# Designing a minibinder against a putative metallo-hydrolase

The target is a putative metallo-hydrolase from Chloroflexota, possibly a single domain of it.

Target sequence: MILCLPIGMVDSNCYLIYDESGETDHDGAVIDPGGEPQPLLDEIVQRHVHLRYLLNTHGHFDHIAANAQLRQAFPAPLGVHPADRDLLATGGGAALFGLHNIPSSVPDLELLDGVTLEIGRRHLQVLHTPGHTPGSVCLYCAEENAVFTGDTLFAGDVGRTDLPGGDARQLTASLRRLLTLPAETRVFPGHGSASTLERERRLNPWLRRLAAGPT

Starting binder: QRKITAEELRTEMEEIADLYRELIRAARDGDGDGDDIPALRKKLKDQSEYLREAADFVDHDRKVREV

Folding the sequences together gives this model.
């Protein structure tokens, strides 16, 4: 089961993924708790989720804002790629926008490329996809035919690469790597509507330029 | 009191990010035209203040969706 919860000041997409097959415990993970935790807490309780992981696709403030609050409520480890650890410690880049008071958080799980996280009978495979941030990851679940892309890939768009730590060449390589996943894979982005890799390959202007090749 | 969408607020954040880039380029290039830097700093400060005020008037779409 996958839930999408738009939260925070810009309705960034928080996700709850869980295995509903257990009789008593539904192992689950939270992805990008970027705002007020109460709607997410209500779903966790109502659906009997046993929270195994708190996960960040990247360290920007609108994806991390409730990390510290959720760590107090649940014993689940907080995972991010180590290249974004400093973003979690320093307010996720919020200061650039004059925003202060994003709680810092300390990750205790490293989302390195190729790491696999068990959620009952489901698995999240970490893909290191830098470019928007140095520690951006995508989380691929083959059982759900789904990839959580954070701010790397959106419906009809891609992540900007011109904020501190961004790199356009890294993003290009990361997007090419995403396109090696099965074409029917559902895309669950950090903002906006869901899509598929097939649809984005056909219609996304940025991905169509990759099909033309680097030469 | 006019409400704004979360998408409109995110667009405002994109504009602030563009000003930040412009300020960094102006400081790095060092053309000696110091007048551009103070004007860019003021515009960045003014738009950041607007962003903080506008955040209180967002008409949020908070519908939980099974996907």
């Amino acid at each position: 089961m996958i839930l999408c919860l738009p939260i925070g000041m810009v309705d960034s997409n928080c996700y709850l993924i869980y295995d509903e097959s257990g009789e008593t415990d539904h192992d689950g993970a939270v992805i990008d708790p970027g705002g007020e935790p109460q709607p997410l807490l209500d779903e966790i309780v109502q659906r009997h989720v046993h929270l195994r992981y708190l996960l960040n696709t990247h360290g920007h403030f609108d994806h991390i804002a409730a990390n510290a609050q959720l760590r107090q409520a649940f014993p689940a480890p907080l995972g991010v790629h180590p290249a974004d650890r400093d973003l979690l410690a320093t307010g996720g880049g919020a200061a650039l926008f004059g925003l202060h008071n994003i709680p810092s958080s300390v990750p205790d799980l490293e989302l390195l490329d190729g790491v696999t996280l068990e959620i009952g009978r489901r698995h999240l495979q970490v893909l290191h996809t830098p470019g928007h941030t140095p520690g951006s990851v995508c989380l691929y679940c083959a059982e759900e035919n789904a990839v959580f892309t954070g701010d790397t890939l959106f419906a009809g768009d891609v992540g900007r690469t011109d904020l501190p730590g961004g790199d356009a060449r890294q993003l290009t390589a990361s997007l090419r790597r995403l396109l090696t996943l099965p074409a029917e894979t559902r895309v669950f982005p950090g903002h906006g509507s869901a899509s598929t890799l097939e649809r984005e390959r056909r219609l996304n202007p940025w991905l169509r330029r990759l099909a033309a090749g680097p030469t | 009191q006019r409400k704004i969408t979360a998408e409109e607020l995110r667009t405002e954040m994109e504009e602030i990010a563009d000003l930040y880039r412009e300020l960094i380029r102006a400081a790095r290039d060092g053309d000696g035209d110091g007048d551009d830097i103070p004007a860019l700093r003021k515009k960045l400060k003014d738009q950041s203040e607007y962003l903080r005020e506008a955040a209180d008037f967002v008409d949020h779409d908070r519908k939980v969706r099974e996907v």

Every structure and binding effect described here is computed rather than measured.

## The binder's C-terminal loop and helix 1

Trial 1 is D61K/V64N, and predicted binding drops sharply. In the starting binder, the backbone of D61 hydrogen-bonds to target D11, and V64 rests against target L3, L5 and E43. The variant cannot be placed reliably on the target, so its contacts are unknown and neither swap can be singled out. The starting design remains the current lead.

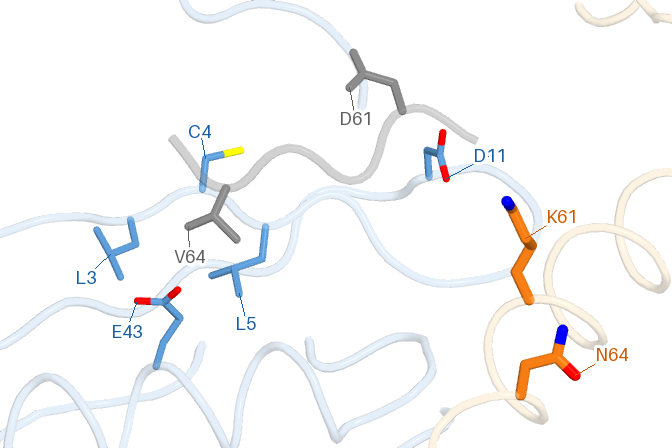
D61K/V64N laid onto the earlier pose near target L3, C4, L5, D11 and E43, with old side chains gray, new ones orange and target residues blue. Here and below, any dashes link polar atoms that lie close in one sampled model; a bond that most other predictions lack is treated as absent in the text.

In trial 2, Y20A/K63R likely diminishes binding, according to the model. Binder Y20 in helix 1 spans target L96 and P164, while alanine reaches only L96. Loop position 63 just grazes target C4 and P6 with either residue. The lost ring is the likelier cause, though it is not tested alone.

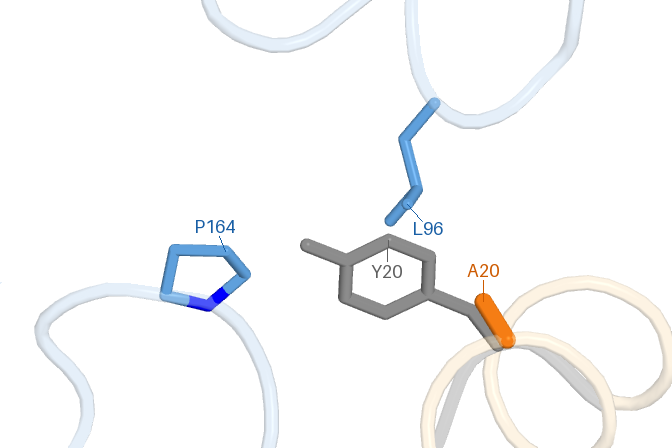
Y20A beside target L96 and P164.

Trial 3, E14Q/K63M, is computed as neutral for binding, and the lead stands. Glutamine trades binder E14's salt bridge with target R160 for a hydrogen bond and keeps the backbone hydrogen bond. M63 stays peripheral. The charge at 14 may be dispensable while binder D18 also pairs with that arginine.

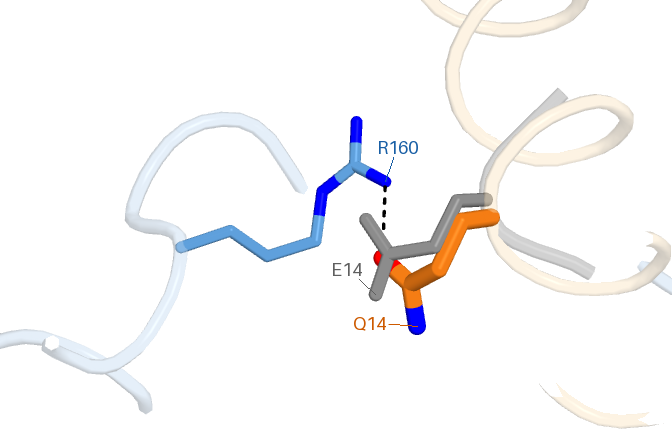
E14Q beside target R160.

With M13I/V64N in trial 4, the binder is expected to bind far worse. M13 in helix 1 normally lies against target F61 and F97, but this variant has no dependable docked structure. Both trials containing V64N end this way, which casts suspicion on a polar amide there without isolating it.

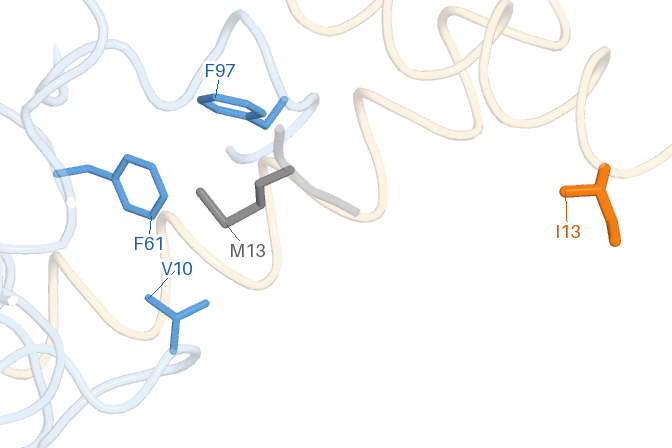
M13I laid onto the earlier pose near target V10, F61 and F97.

## The target's charged patches

Trial 5 is E14D/R21S, and predicted binding goes up. The shorter D14 keeps both the salt bridge and the backbone hydrogen bond to target R160. Binder R21 paired with target D162 but also sat near the positive R160. Serine removes that like-charge pairing and hydrogen-bonds to D162's side chain and backbone. This plausibly explains the gain, although the swaps are only tested together. Both enter the current lead.

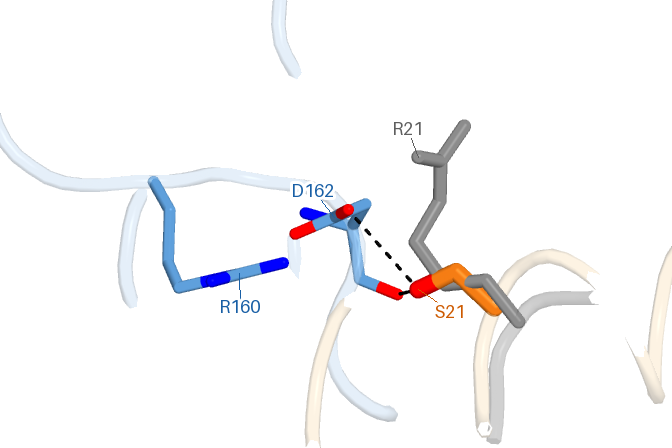
R21S near target R160 and D162.

For trial 6, V64R, the model points to weaker binding. The arginine forms a salt bridge with target E43, but loses valine's contact with target L5 and approaches the positive target R47. Binder E66 also slips off target L3. The new ion pair apparently cannot pay for the repulsion and lost packing.

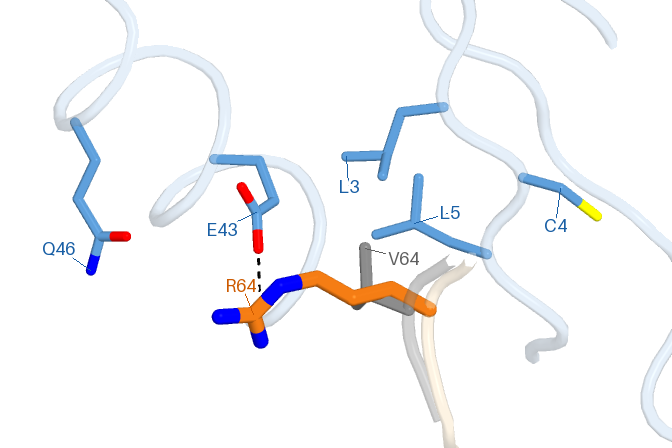
V64R among target L3, C4, L5, E43 and Q46.

Trial 7, D14I/D18S, is destabilizing for binding in the prediction. Binder I14 keeps the backbone hydrogen bond to target R160, and S18 hydrogen-bonds to it too, but both salt bridges disappear. Read alongside trial 3, this suggests that R160 needs at least one acidic partner.

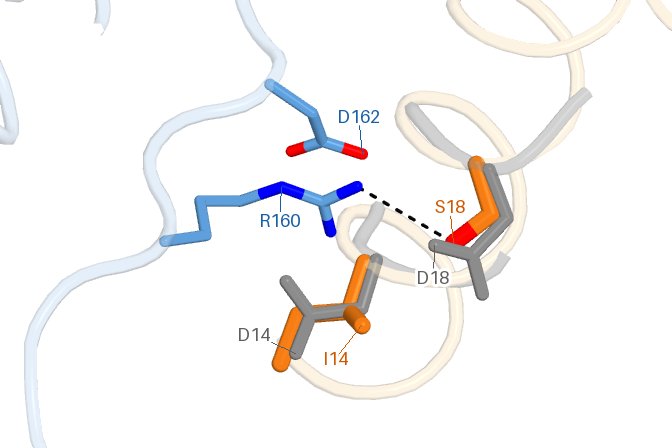
D14I/D18S near target R160 and D162.

## Around target M9 and F97

With I16W/L51Y in trial 8, modelled binding is much poorer. Both larger residues retain their predecessors' contacts: W16 in helix 1 with target F97, and Y51 in helix 2 with target M9 and F97. W16 adds a hydrogen bond to target L96's backbone, and Y51 reaches target L99. However, binder Y20 loses target P164, and binder R52 stops packing against target G98 and L99. Two bulky rings may crowd their neighbors out of place.

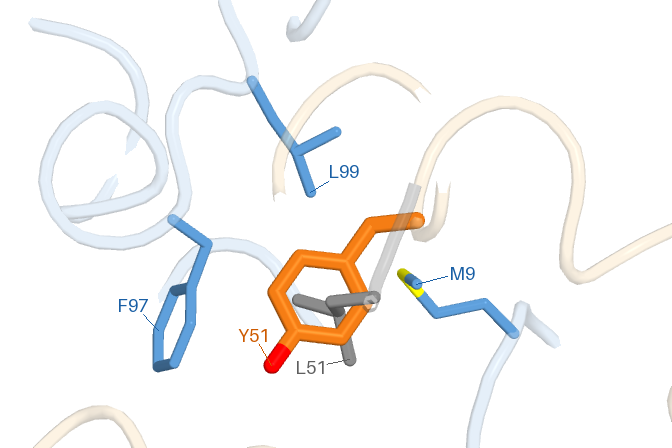
L51Y among target M9, F97 and L99.

Trial 9 is V58Y, and predicted binding goes down. Binder V58, in the loop, only brushes target M9. Tyrosine lies against target G8 and M9 and hydrogen-bonds to target E36. Meanwhile, binder L9, R52 and H60 lose packing with target V10, L99 and M9, respectively. Despite some gains elsewhere, the ring seems to cost more than it adds.

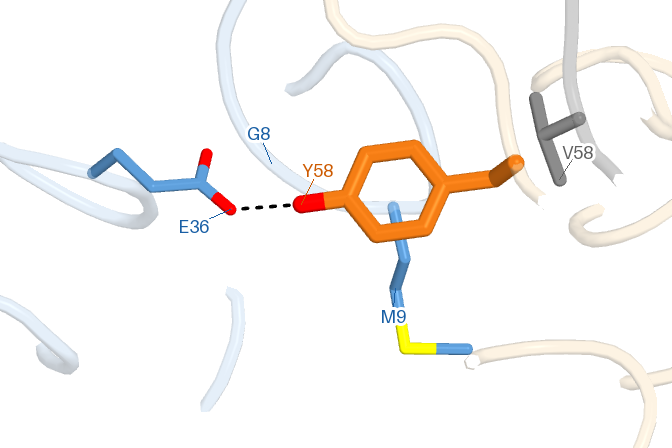
V58Y beside target G8, M9 and E36.

In trial 10, the model indicates that M13V likely weakens binding. Valine still touches target F97 but no longer reaches target F61. Binder A17 picks up F97, evidently without compensating. Methionine's long, flexible side chain appears suited to bridging the two aromatic rings.

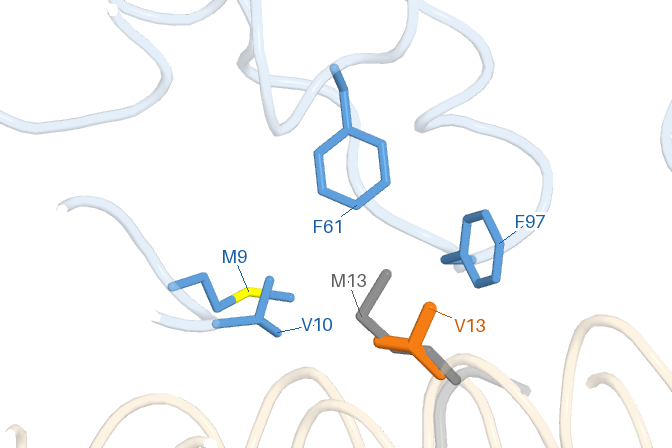
M13V near target M9, V10, F61 and F97.

## Around target V10 and D11

Trial 11, R62L, is computed to be strongly destabilizing for binding. Binder R62 forms a salt bridge with target D11 and a hydrogen bond to the backbone of target G8. Leucine can make neither and settles against target P39. Binder D61 also loses its backbone hydrogen bond to D11, suggesting that the arginine positions this stretch of loop.

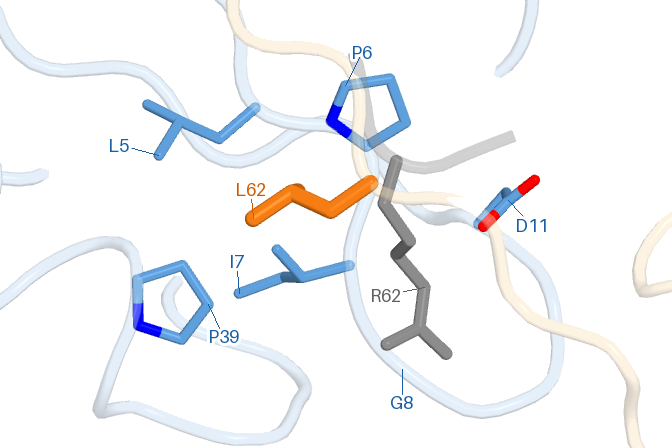
R62L near target L5, P6, I7, G8, D11 and P39.

With R10K in trial 12, the binder is expected to bind about as well as before, and the lead is unchanged. Lysine preserves packing against target V10 and H191 but drops arginine's hydrogen bond to H191. The long aliphatic stem they share may be what counts.

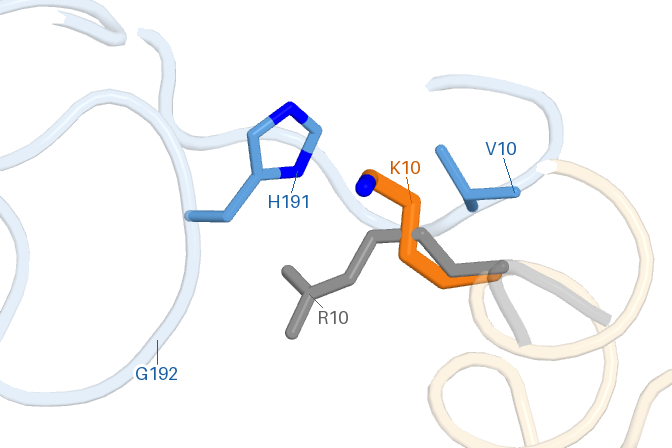
R10K beside target V10, H191 and G192.

Trial 13 is A6D, and predicted binding falls steeply. Binder A6, early in helix 1, nestles against target V10 and D11. Aspartate loses V10 and puts a negative charge beside D11, while binder H60 loses its hydrogen bond to D11 and binder D14 its backbone bond to target R160. Repulsion at this close approach probably disturbs the wider interface.

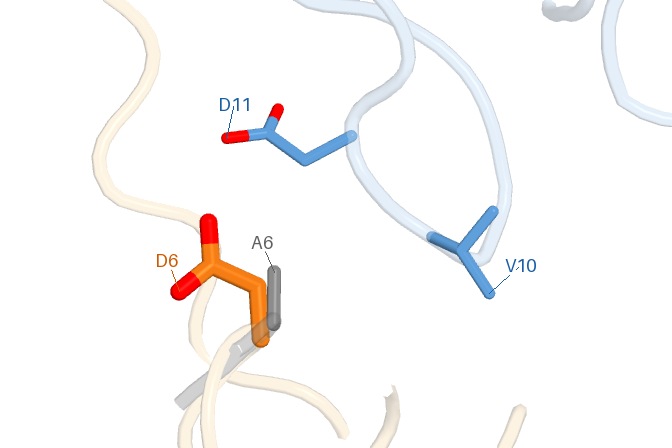
A6D beside target V10 and D11.

## Helix 2 and the loop that follows

In trial 14, S48Q likely enhances binding, going by the model. Binder S48 in helix 2 scarcely reaches target L96 and F97. The longer glutamine hydrogen-bonds to L96's backbone and packs against target F97 and G98. This seems to outweigh the packing that binder L51 and R52 give up along the same stretch. S48Q joins the current lead.

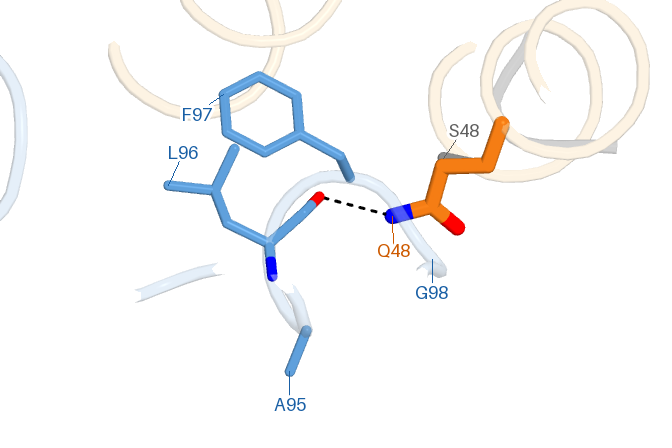
S48Q beside target A95, L96, F97 and G98.

Trial 15 repeats V58Y, now alongside Q48, and the computed effect is destabilizing for binding. Tyrosine again gains target G8, M9 and E36, and again binder L9 loses target V10 and binder H60 loses target M9. Binder D14's backbone bond to target R160 also goes. The recurring losses suggest that the ring displaces useful contacts, and V58 stays.

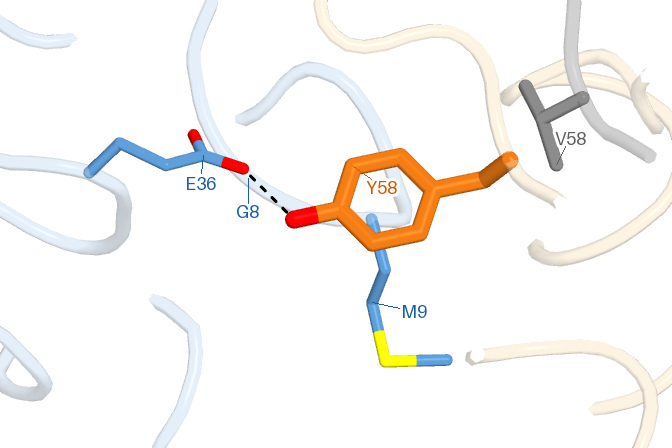
V58Y beside target G8, M9 and E36.

## The interface as a whole

The best design overall is the trial 14 variant, carrying E14D/R21S/S48Q. It is predicted to bind better than the starting binder, with a confidently modelled interface.

Final binder: QRKITAEELRTEMDEIADLYSELIRAARDGDGDGDDIPALRKKLKDQQEYLREAADFVDHDRKVREV

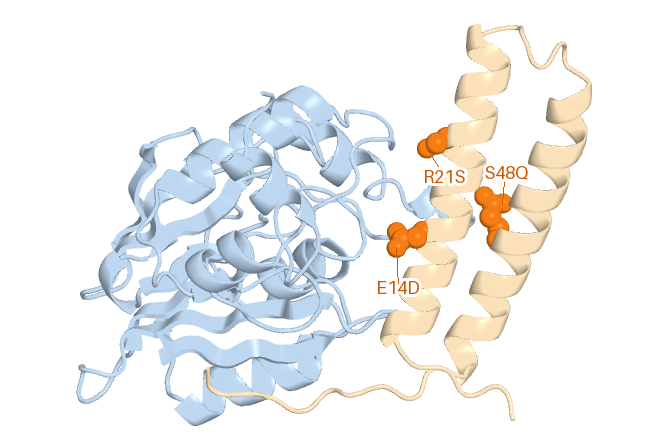
The final complex, with the target pale blue, the binder pale orange and side chains that differ from the start as orange spheres.

Along binder helix 1, the predictions favor a small, uncharged residue at 6 beside target D11, arginine or lysine at 10, and a long hydrophobic side chain at 13 spanning target F61 and F97. Paired swaps support, less firmly, an acid at 14 or 18 facing target R160, an aromatic ring at 20 reaching target P164, and a small polar residue at 21 beside target D162.

On helix 2, they favor glutamine at 48, long enough to reach the backbone of target L96. In the binder's loop, they favor arginine at 62 for target G8 and D11, and a compact hydrophobic residue at 64 against target L3 and L5. Position 63 appears to contribute little.

The changes to avoid, on these predictions, are an acid at 6, a shortened side chain at 13, removing both acids at 14 and 18, leucine at 62, and arginine or possibly asparagine at 64. Large rings at 58, or at 16 and 51 together, are also disfavored: they add contacts of their own but appear to unseat their neighbors.